# Fitting a minibinder to alpha-acetolactate decarboxylase

How does a small protein cover a hydrophobic patch while accommodating the charged side chains around it? This site on alpha-acetolactate decarboxylase from Priestia offers methionine, leucine and valine surfaces, exposed backbone groups and a largely acidic rim. The binder is a helical protein of 69 residues. All structures here are modeled, and the effects on binding are estimates that no experiment has tested.

Target sequence: MSNKEKLTIHQTSTMIALLDGVFDGVVTYKDLAKKGDFGIGTFNQLDGEMIAFDGEFYHIADGKAAPISEDAKTPFAIMTTFYEDISYRVEKEMNREQLETLMNELIPSPNLFYAVRIDGKFKEVKTRTVAKQEKPYPSMVDAAADQPTFTSSDVNGTLAGFYTPEYSSGIGVPGYHLHFIDEYKKEGGHVLDVSVQDVTIQICKKTKLNLNLSETSEFLSANLEDHDVEEEIATAE

Starting binder: SALRRVALMLWQIGPDAEAERYKRSLRKVLGEDLSEEALDEMVAVIRKHPGNPSKAAAEILRIYRRHRR

Computed backbone of the complex, before any changes:
């Protein structure tokens, strides 16, 4: 693998398109697996959460995980090849704030993208799973209003996801966007909160973004325009 | 869109985070010059609507407008 390829995030669509209800799957995870061995995303119709690491892909719905189906598709996914760069062992309890403070100290700059993987023993992991939608699609936020949440205590597992810099808001979710799966690959979801007990943090920098946009009428007609706060408030009233 | 960014932030964090986590994120989305009084009011709105990020976001933007300089 070339040095340029290992520094690349391959992203399907944007977070703001997902927010506007662009949920139709446009690419298979089988094809995306050719672009990387690590990632997060969702599925056609917003049908759950995806987590991938070590080239293995999992579908998490209603808090329960299973290997993806052979023909699984996604409207939104973030993929990369994970490589050894930064590694740090945490042997004491840390809450979410302490963990993020530590990771911010480990990365050389908040201006790059990073893939983040955390393996080990977790004191607590709070997760949520998005749920399958039917047309006409609501916004992702409205679709999420009653989505189930889960809490796991004293579990071993893997966090996987990405750090997105603030200037890239709308393309991704700024900050650390993480998914979880337990060691038995039976439970997980989008991480709402976490505390660690004994984990290894692995982070690798990414300096290239390959953004793949859809030409479906759904994407092309979506309202993806970003306004300053004053204009947005005036319009909303 | 500020409305969408606030709603996404609330969705990302979830309904049961500590007040300071919401305040840090609100400052990033709406500006670092927000008063503590405005932020306290915004957090109270989040607590009032734990299952409805869209409604909370709309109310937060109304609070923002009232407190802007």
């Amino acid at each position: 693998m070339s040095n340029k390829e290992k520094l690349t995030i391959h992203q399907t669509s944007t977070m703001i398109a997902l927010l506007d209800g662009v949920f139709d799957g446009v690419v298979t995870y089988k094809d995306l697996a050719k672009k990387g061995d690590f990632g997060i995303g969702t599925f056609n119709q917003l049908d759950g959460e995806m987590i991938a690491f070590d080239g293995e892909f999992y579908h998490i719905a209603d808090g329960k995980a299973a290997p993806i189906s052979e023909d699984a598709k996604t409207p939104f996914a973030i993929m990369t090849t994970f490589y050894e760069d930064i590694s740090y062992r945490v042997e004491k309890e840390m809450n979410r704030e302490q963990l993020e403070t530590l990771m911010n100290e480990l990365i050389p700059s908040p201006n790059l993208f990073y893939a983040v993987r955390i393996d080990g023993k977790f004191k607590e992991v709070k997760t949520r799973t998005v749920a399958k939608q039917e047309k006409p699609y609501p916004s992702m936020v409205d679709a999420a209003a009653d989505q189930p949440t889960f809490t796991s205590s004293d579990v071993n597992g893997t966090l996987a996801g990405f750090y997105t810099p603030e200037y890239s808001s709308g393309i991704g979710v700024p900050g650390y966007h993480l998914h979880f799966i337990d060691e038995y690959k039976k439970e997980g979801g989008h991480v709402l909160d976490v505390s660690v007990q004994d984990v290894t943090i692995q982070i690798c920098k990414k300096t290239k973004l390959n953004l793949n946009l859809s030409e479906t009428s759904e994407f092309l007609s979506a309202n993806l325009e970003d306004h300053d706060v004053e204009e947005e408030i005036a319009t909303a009233e | 869109s500020a409305l969408r960014r606030v709603a996404l932030m609330l969705w990302q964090i979830g309904p049961d985070a500590e007040a300071e986590r919401y305040k840090r994120s609100l400052r990033k989305v709406l500006g670092e010059d927000l008063s503590e009084e405005a932020l306290d009011e915004m957090v109270a709105v989040i607590r009032k609507h734990p299952g409805n990020p869209s409604k909370a976001a709309a109310e937060i933007l109304r609070i923002y407008r009232r407190h802007r300089r």

In the starting model, the binder's first helix lays Leu8 and Trp11 against the patch around target Met15. Helix 2 faces target Arg96, Glu97 and Glu166, while helix 4 reaches target Val141, Asp142 and Ile233.

Each design is built from and compared with the reference, the best design so far, initially the starting binder. Residues belong to the binder unless marked as the target's.

## Helices 1 and 2

The first design combines Ala2 to Lys, Leu3 to Ile, Arg4 to Asn and Val29 to Glu. It underperforms the reference by a wide margin in silico and yields no reliable bound structure. In the reference, Ala2 and Leu3 rest on target Val229 and Glu232, while Arg4 pairs with target Asp20 and hydrogen-bonds to the backbone of target Asn223. Short, neutral asparagine probably cannot do both jobs, though the other replacements may contribute.

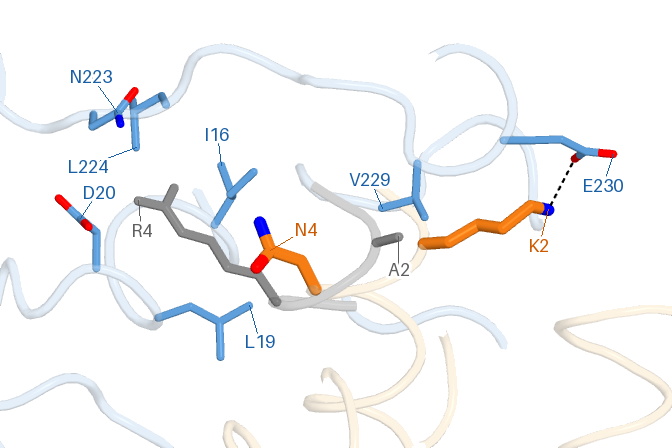
Arg4 to Asn and Ala2 to Lys near target Asp20, Asn223 and Val229, with old side chains gray, new ones orange and target residues blue. Each close-up shows one of several predicted models, with close polar atoms joined by dashes; the text counts only contacts that most of the models share.

With Leu8 to Ile, Gln12 to Gly, Arg24 to Tyr and Pro53 to Ile, the design greatly underperforms in silico. Its placement is uncertain, so only the old contacts offer clues. Glycine lacks the side chain that Gln12 extends to the backbone of target Tyr176, and tyrosine cannot reproduce Arg24's salt bridge to target Glu97.

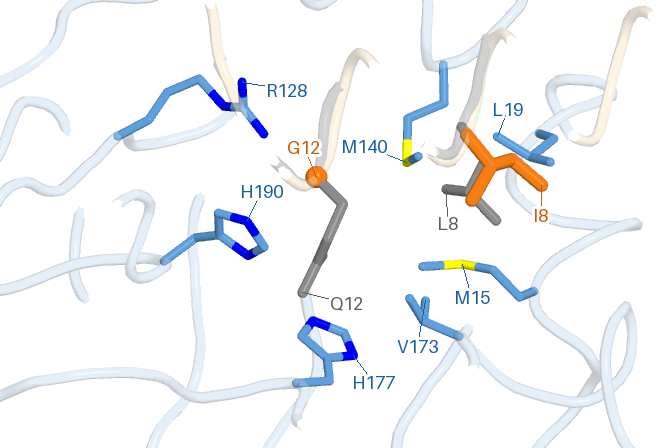
Gln12 to Gly and Leu8 to Ile, overlaid on the reference pose near target Met15, Leu19 and Val173.

Next come Ala7 to Thr, Gly14 to Lys, Arg21 to Leu and Arg24 to Pro, which underperform severely in silico and leave the binding mode unresolved. Leucine cannot supply Arg21's hydrogen bond to the backbone of target Leu192. Proline removes the charge facing target Glu97 and, lacking a backbone NH, may distort helix 2.

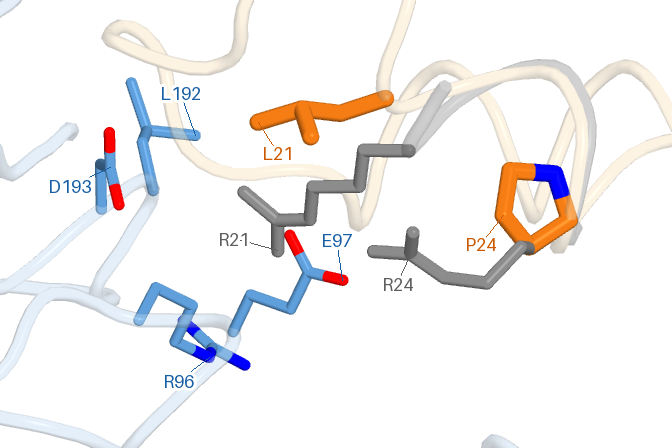
Arg21 to Leu and Arg24 to Pro, overlaid on the reference pose near target Arg96, Glu97 and Leu192.

## The entrance to helix 4

Gly51 to Lys and Asn52 to Lys together outperform the reference in silico, and both are carried forward. In this loop, Gly51 only grazes target Ala145 and Asn52 has no steady partner. The lysines lightly approach target Asp146 and Asp142, respectively, suggesting a general attraction to the acidic rim. Contacts also shift elsewhere: Arg5 gains a salt bridge to target Glu166, while Gln12 loses a backbone hydrogen bond to target His190.

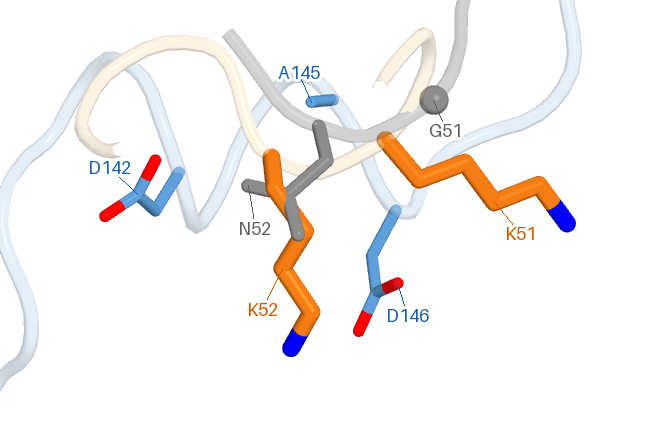
Gly51 to Lys and Asn52 to Lys beside target Asp142, Ala145 and Asp146.

Pairing Arg21 to Lys with Ser54 to Ala gives a design that heavily underperforms in silico, with no dependable model of the complex. Lysine keeps the charge but lacks arginine's reach and branched hydrogen-bonding tip, which may matter at target Leu192 and Asp193. Alanine removes the hydroxyl that bonds to target Asp142. Even conservative replacements can discard specific polar contacts.

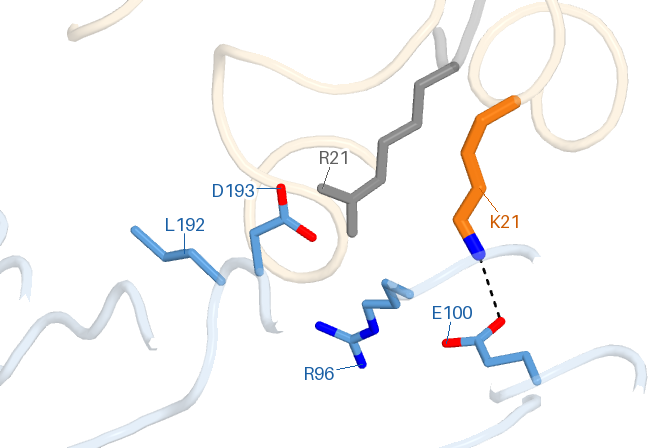
Arg21 to Lys beside target Arg96, Leu192 and Asp193.

## The hydrophobic patch

A design carrying Trp11 to Ile, Ile13 to Asp, Arg21 to Asp and Arg24 to Tyr underperforms markedly in silico and cannot be placed with confidence. The reference nests Trp11 among target Met15, Met140, Val141, Val173, His177 and His190, a space that isoleucine probably underfills. Asp21 could also repel target Asp193.

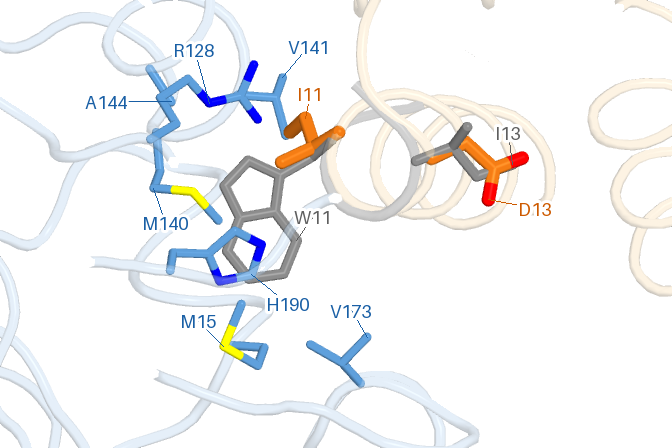
Trp11 to Ile and Ile13 to Asp, overlaid on the reference pose near target Met15, Met140 and His190.

The combination of Ala2 to Ser, Ala7 to Gly, Leu8 to Lys and Gly14 to Tyr greatly underperforms in silico. No convincing complex emerges. Lysine would put a charge where Leu8 meets the nonpolar target residues Met15 and Leu19, and glycine may loosen helix 1.

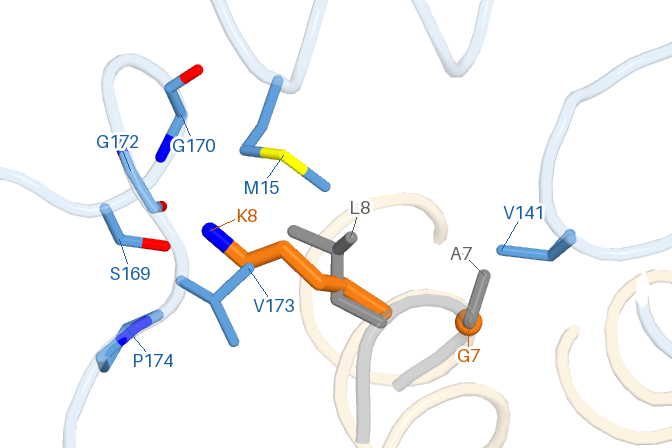
Leu8 to Lys and Ala7 to Gly, overlaid on the reference pose near target Met15, Val141 and Val173.

## Helix 4 and its neighbors

With Val45 to Ala and Leu61 to Val, the design outperforms in silico and becomes the reference. Local contacts do not explain why: position 45, in helix 3, has no steady target partner, and shortening Leu61 loses its contact with target Ile233. The binder may settle differently, since Ala7 now meets target Leu19, Lys51 pairs with target Asp146, and Gln12 regains its bond to target His190. Arg5 and Lys28 lose contacts with target Glu166.

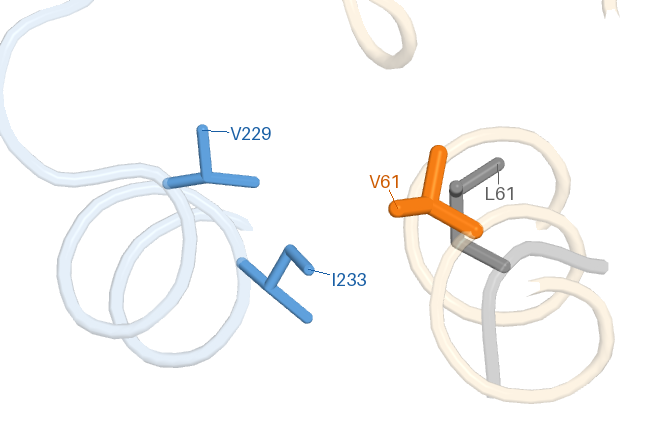
Leu61 to Val near target Val229 and Ile233.

Glu20 to Ser, Lys28 to Arg, Ala38 to Glu and Pro53 to Leu jointly outperform in silico, so all four enter the reference. Arg28 forms a salt bridge with target Glu166, which Lys28 only brushes. Leu53 keeps proline's contacts with target Val141 and Ala145 and adds a backbone hydrogen bond to target Asp142, plausibly through the NH that proline lacks. Positions 20 and 38 make no steady target contact, and this comparison alone cannot apportion the gain.

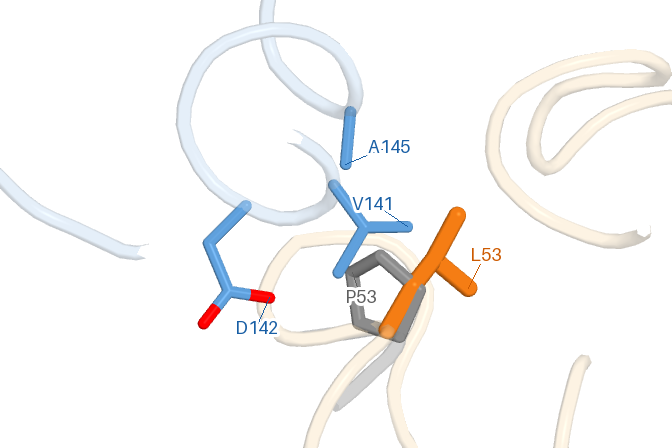
Pro53 to Leu beside target Val141, Asp142 and Ala145.

## The contact face of helix 1

The pair Leu3 to Tyr and Leu8 to Asn underperforms by a large margin in silico. Tyr3 stays against target Glu232 but trades target Ile233 for Ala236. Asn8 loses contact with target Met15, and both Arg4 and Ala7 come away from target Leu19. A polar amide is probably a poor cover for this hydrophobic surface.

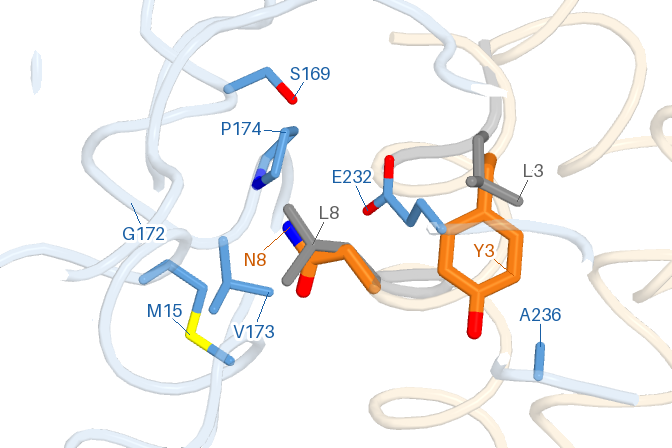
Leu8 to Asn and Leu3 to Tyr near target Met15, Glu232 and Ala236.

Trp11 to Phe with Lys55 to Arg roughly matches the reference in silico, and neither is kept. Phenylalanine retains most of tryptophan's neighbors, losing target His177 but packing against target Arg128 and Ala144. A smaller aromatic ring therefore appears adequate. Arg55 gives up lysine's contact with target Glu237.

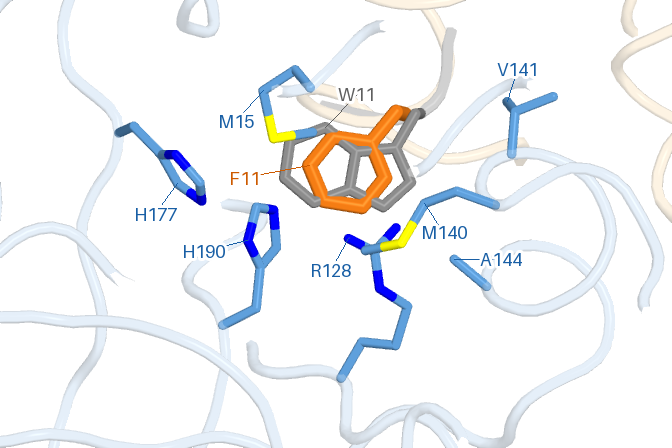
Trp11 to Phe among target Met15, Arg128, Met140, Ala144 and His177.

## The charged rim

The next design carries Arg5 to Lys, Arg21 to Gln, Arg28 to Lys and Pro50 to Arg. In silico, it underperforms. Gln21 loses the hydrogen bond to target Leu192, Lys28 does not engage target Glu166, and Lys51's salt bridge to target Asp146 disappears. Any relief from removing a positive charge beside target Arg96 seems insufficient to offset these losses.

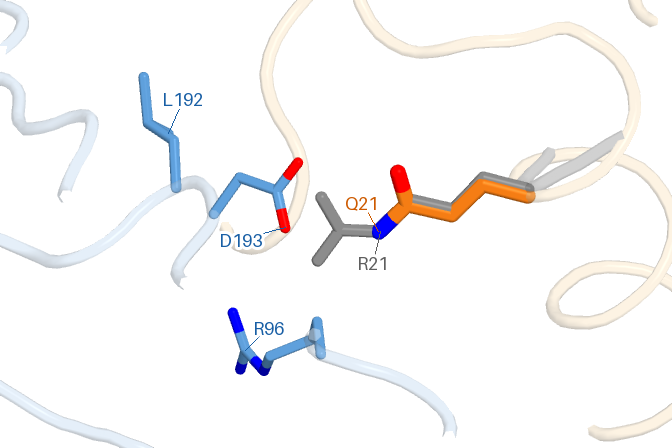
Arg21 to Gln beside target Arg96, Leu192 and Asp193.

When Arg21 to Gln comes with Lys52 to Gln, Lys55 to Phe and Arg65 to Lys, the design strongly underperforms in silico. Gln21 only skims target Leu192, Gln52 loses the salt bridge to target Asp142, and Phe55 leaves target Glu237. Lys65 gains a salt bridge to target Asp228, but the overall drop in positive charge probably suits this acidic rim poorly.

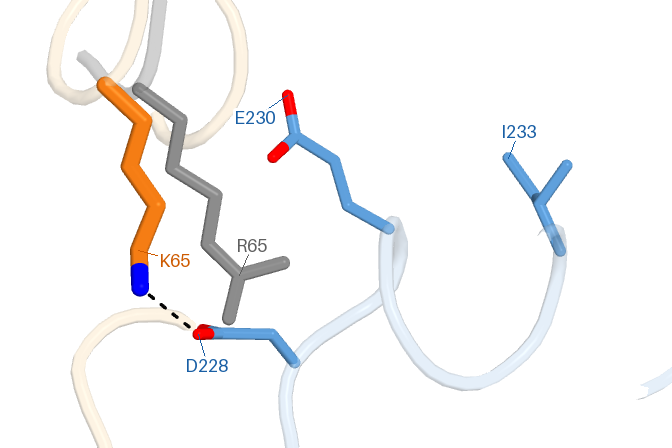
Arg65 to Lys near target Asp228, Glu230 and Ile233.

Together, Arg28 to Glu, Leu34 to Ala, His49 to Asn and Pro50 to Arg underperform severely in silico, leaving no trustworthy bound arrangement. Glu28 would face target Glu166 with a like charge. The other positions lie in loops with little or no target contact, though they could affect the binder's fold.

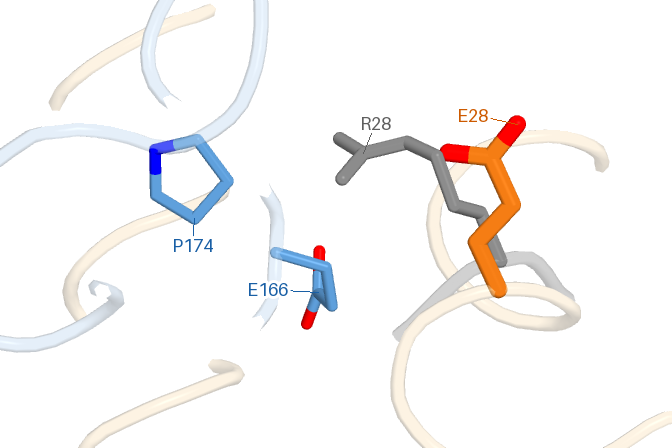
Arg28 to Glu beside target Glu166 and Pro174.

Restoring two starting residues, Arg28 to Lys and Glu38 to Ala, leaves the design about level in silico, and the reference stands. The salt bridge to target Glu166 is lost, so it appears dispensable, while position 38 still has no partner. By inference, the earlier gain involving these positions owes more to Leu53 or Ser20.

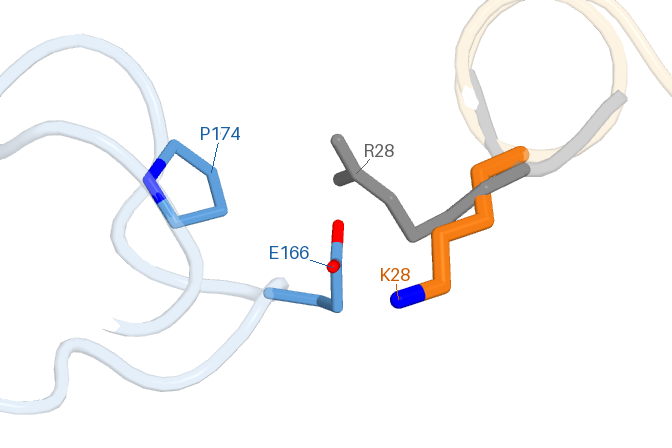
Arg28 to Lys beside target Glu166 and Pro174.

## Helix 1 against target Met15 and Leu19

With Leu8 to Val and Lys55 to Arg, the design underperforms in silico. The shorter Val8 scarcely reaches target Met15 and Leu19, and Arg55 only grazes target Ala236 and Glu237. Because Arg55 makes little difference alongside Phe11, poorer packing at position 8 is the likelier cause.

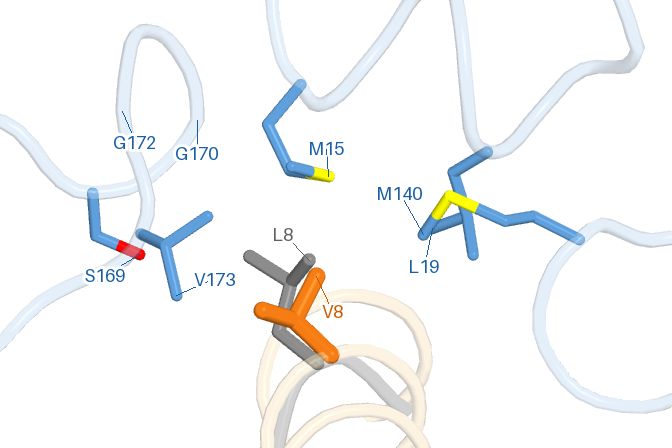
Leu8 to Val near target Met15, Leu19 and Val173.

## The whole interface

The best design carries Glu20 to Ser, Lys28 to Arg, Ala38 to Glu, Val45 to Ala, Gly51 to Lys, Asn52 to Lys, Pro53 to Leu and Leu61 to Val. It far outperforms the starting binder in silico, and its interface is predicted with confidence.

Final binder: SALRRVALMLWQIGPDAEASRYKRSLRRVLGEDLSEEELDEMVAAIRKHPKKLSKAAAEIVRIYRRHRR

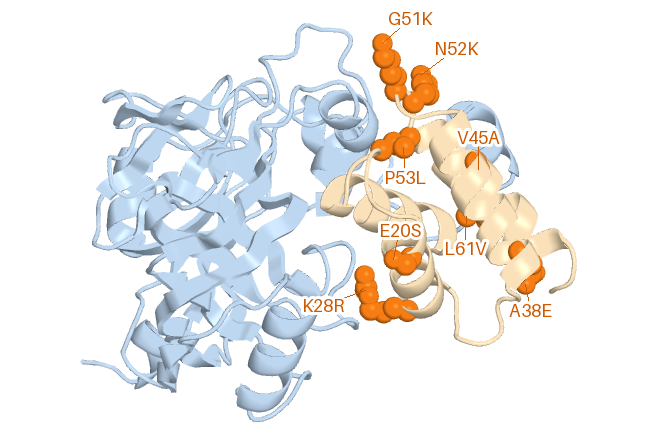
The final complex, with the target pale blue, the binder pale orange and side chains that differ from the start as orange spheres.

The predictions favor a hydrophobic center on helix 1: leucine at position 8 against target Met15 and Leu19, and tryptophan or phenylalanine at 11. Around it, they favor keeping the hydrogen bonds from Arg4, Gln12 and Arg21 to the target backbone, along with Arg24 opposite target Glu97. Near target Asp142 and Asp146, they favor lysines at 51 and 52, followed by Leu53 and Ser54. Position 28 accepts arginine or lysine.

The models argue against shorter or polar side chains at 8, replacing Arg21, and removing or reversing positive charges that face the acidic rim. Every design changes several residues at once, so these preferences for individual positions remain inferences.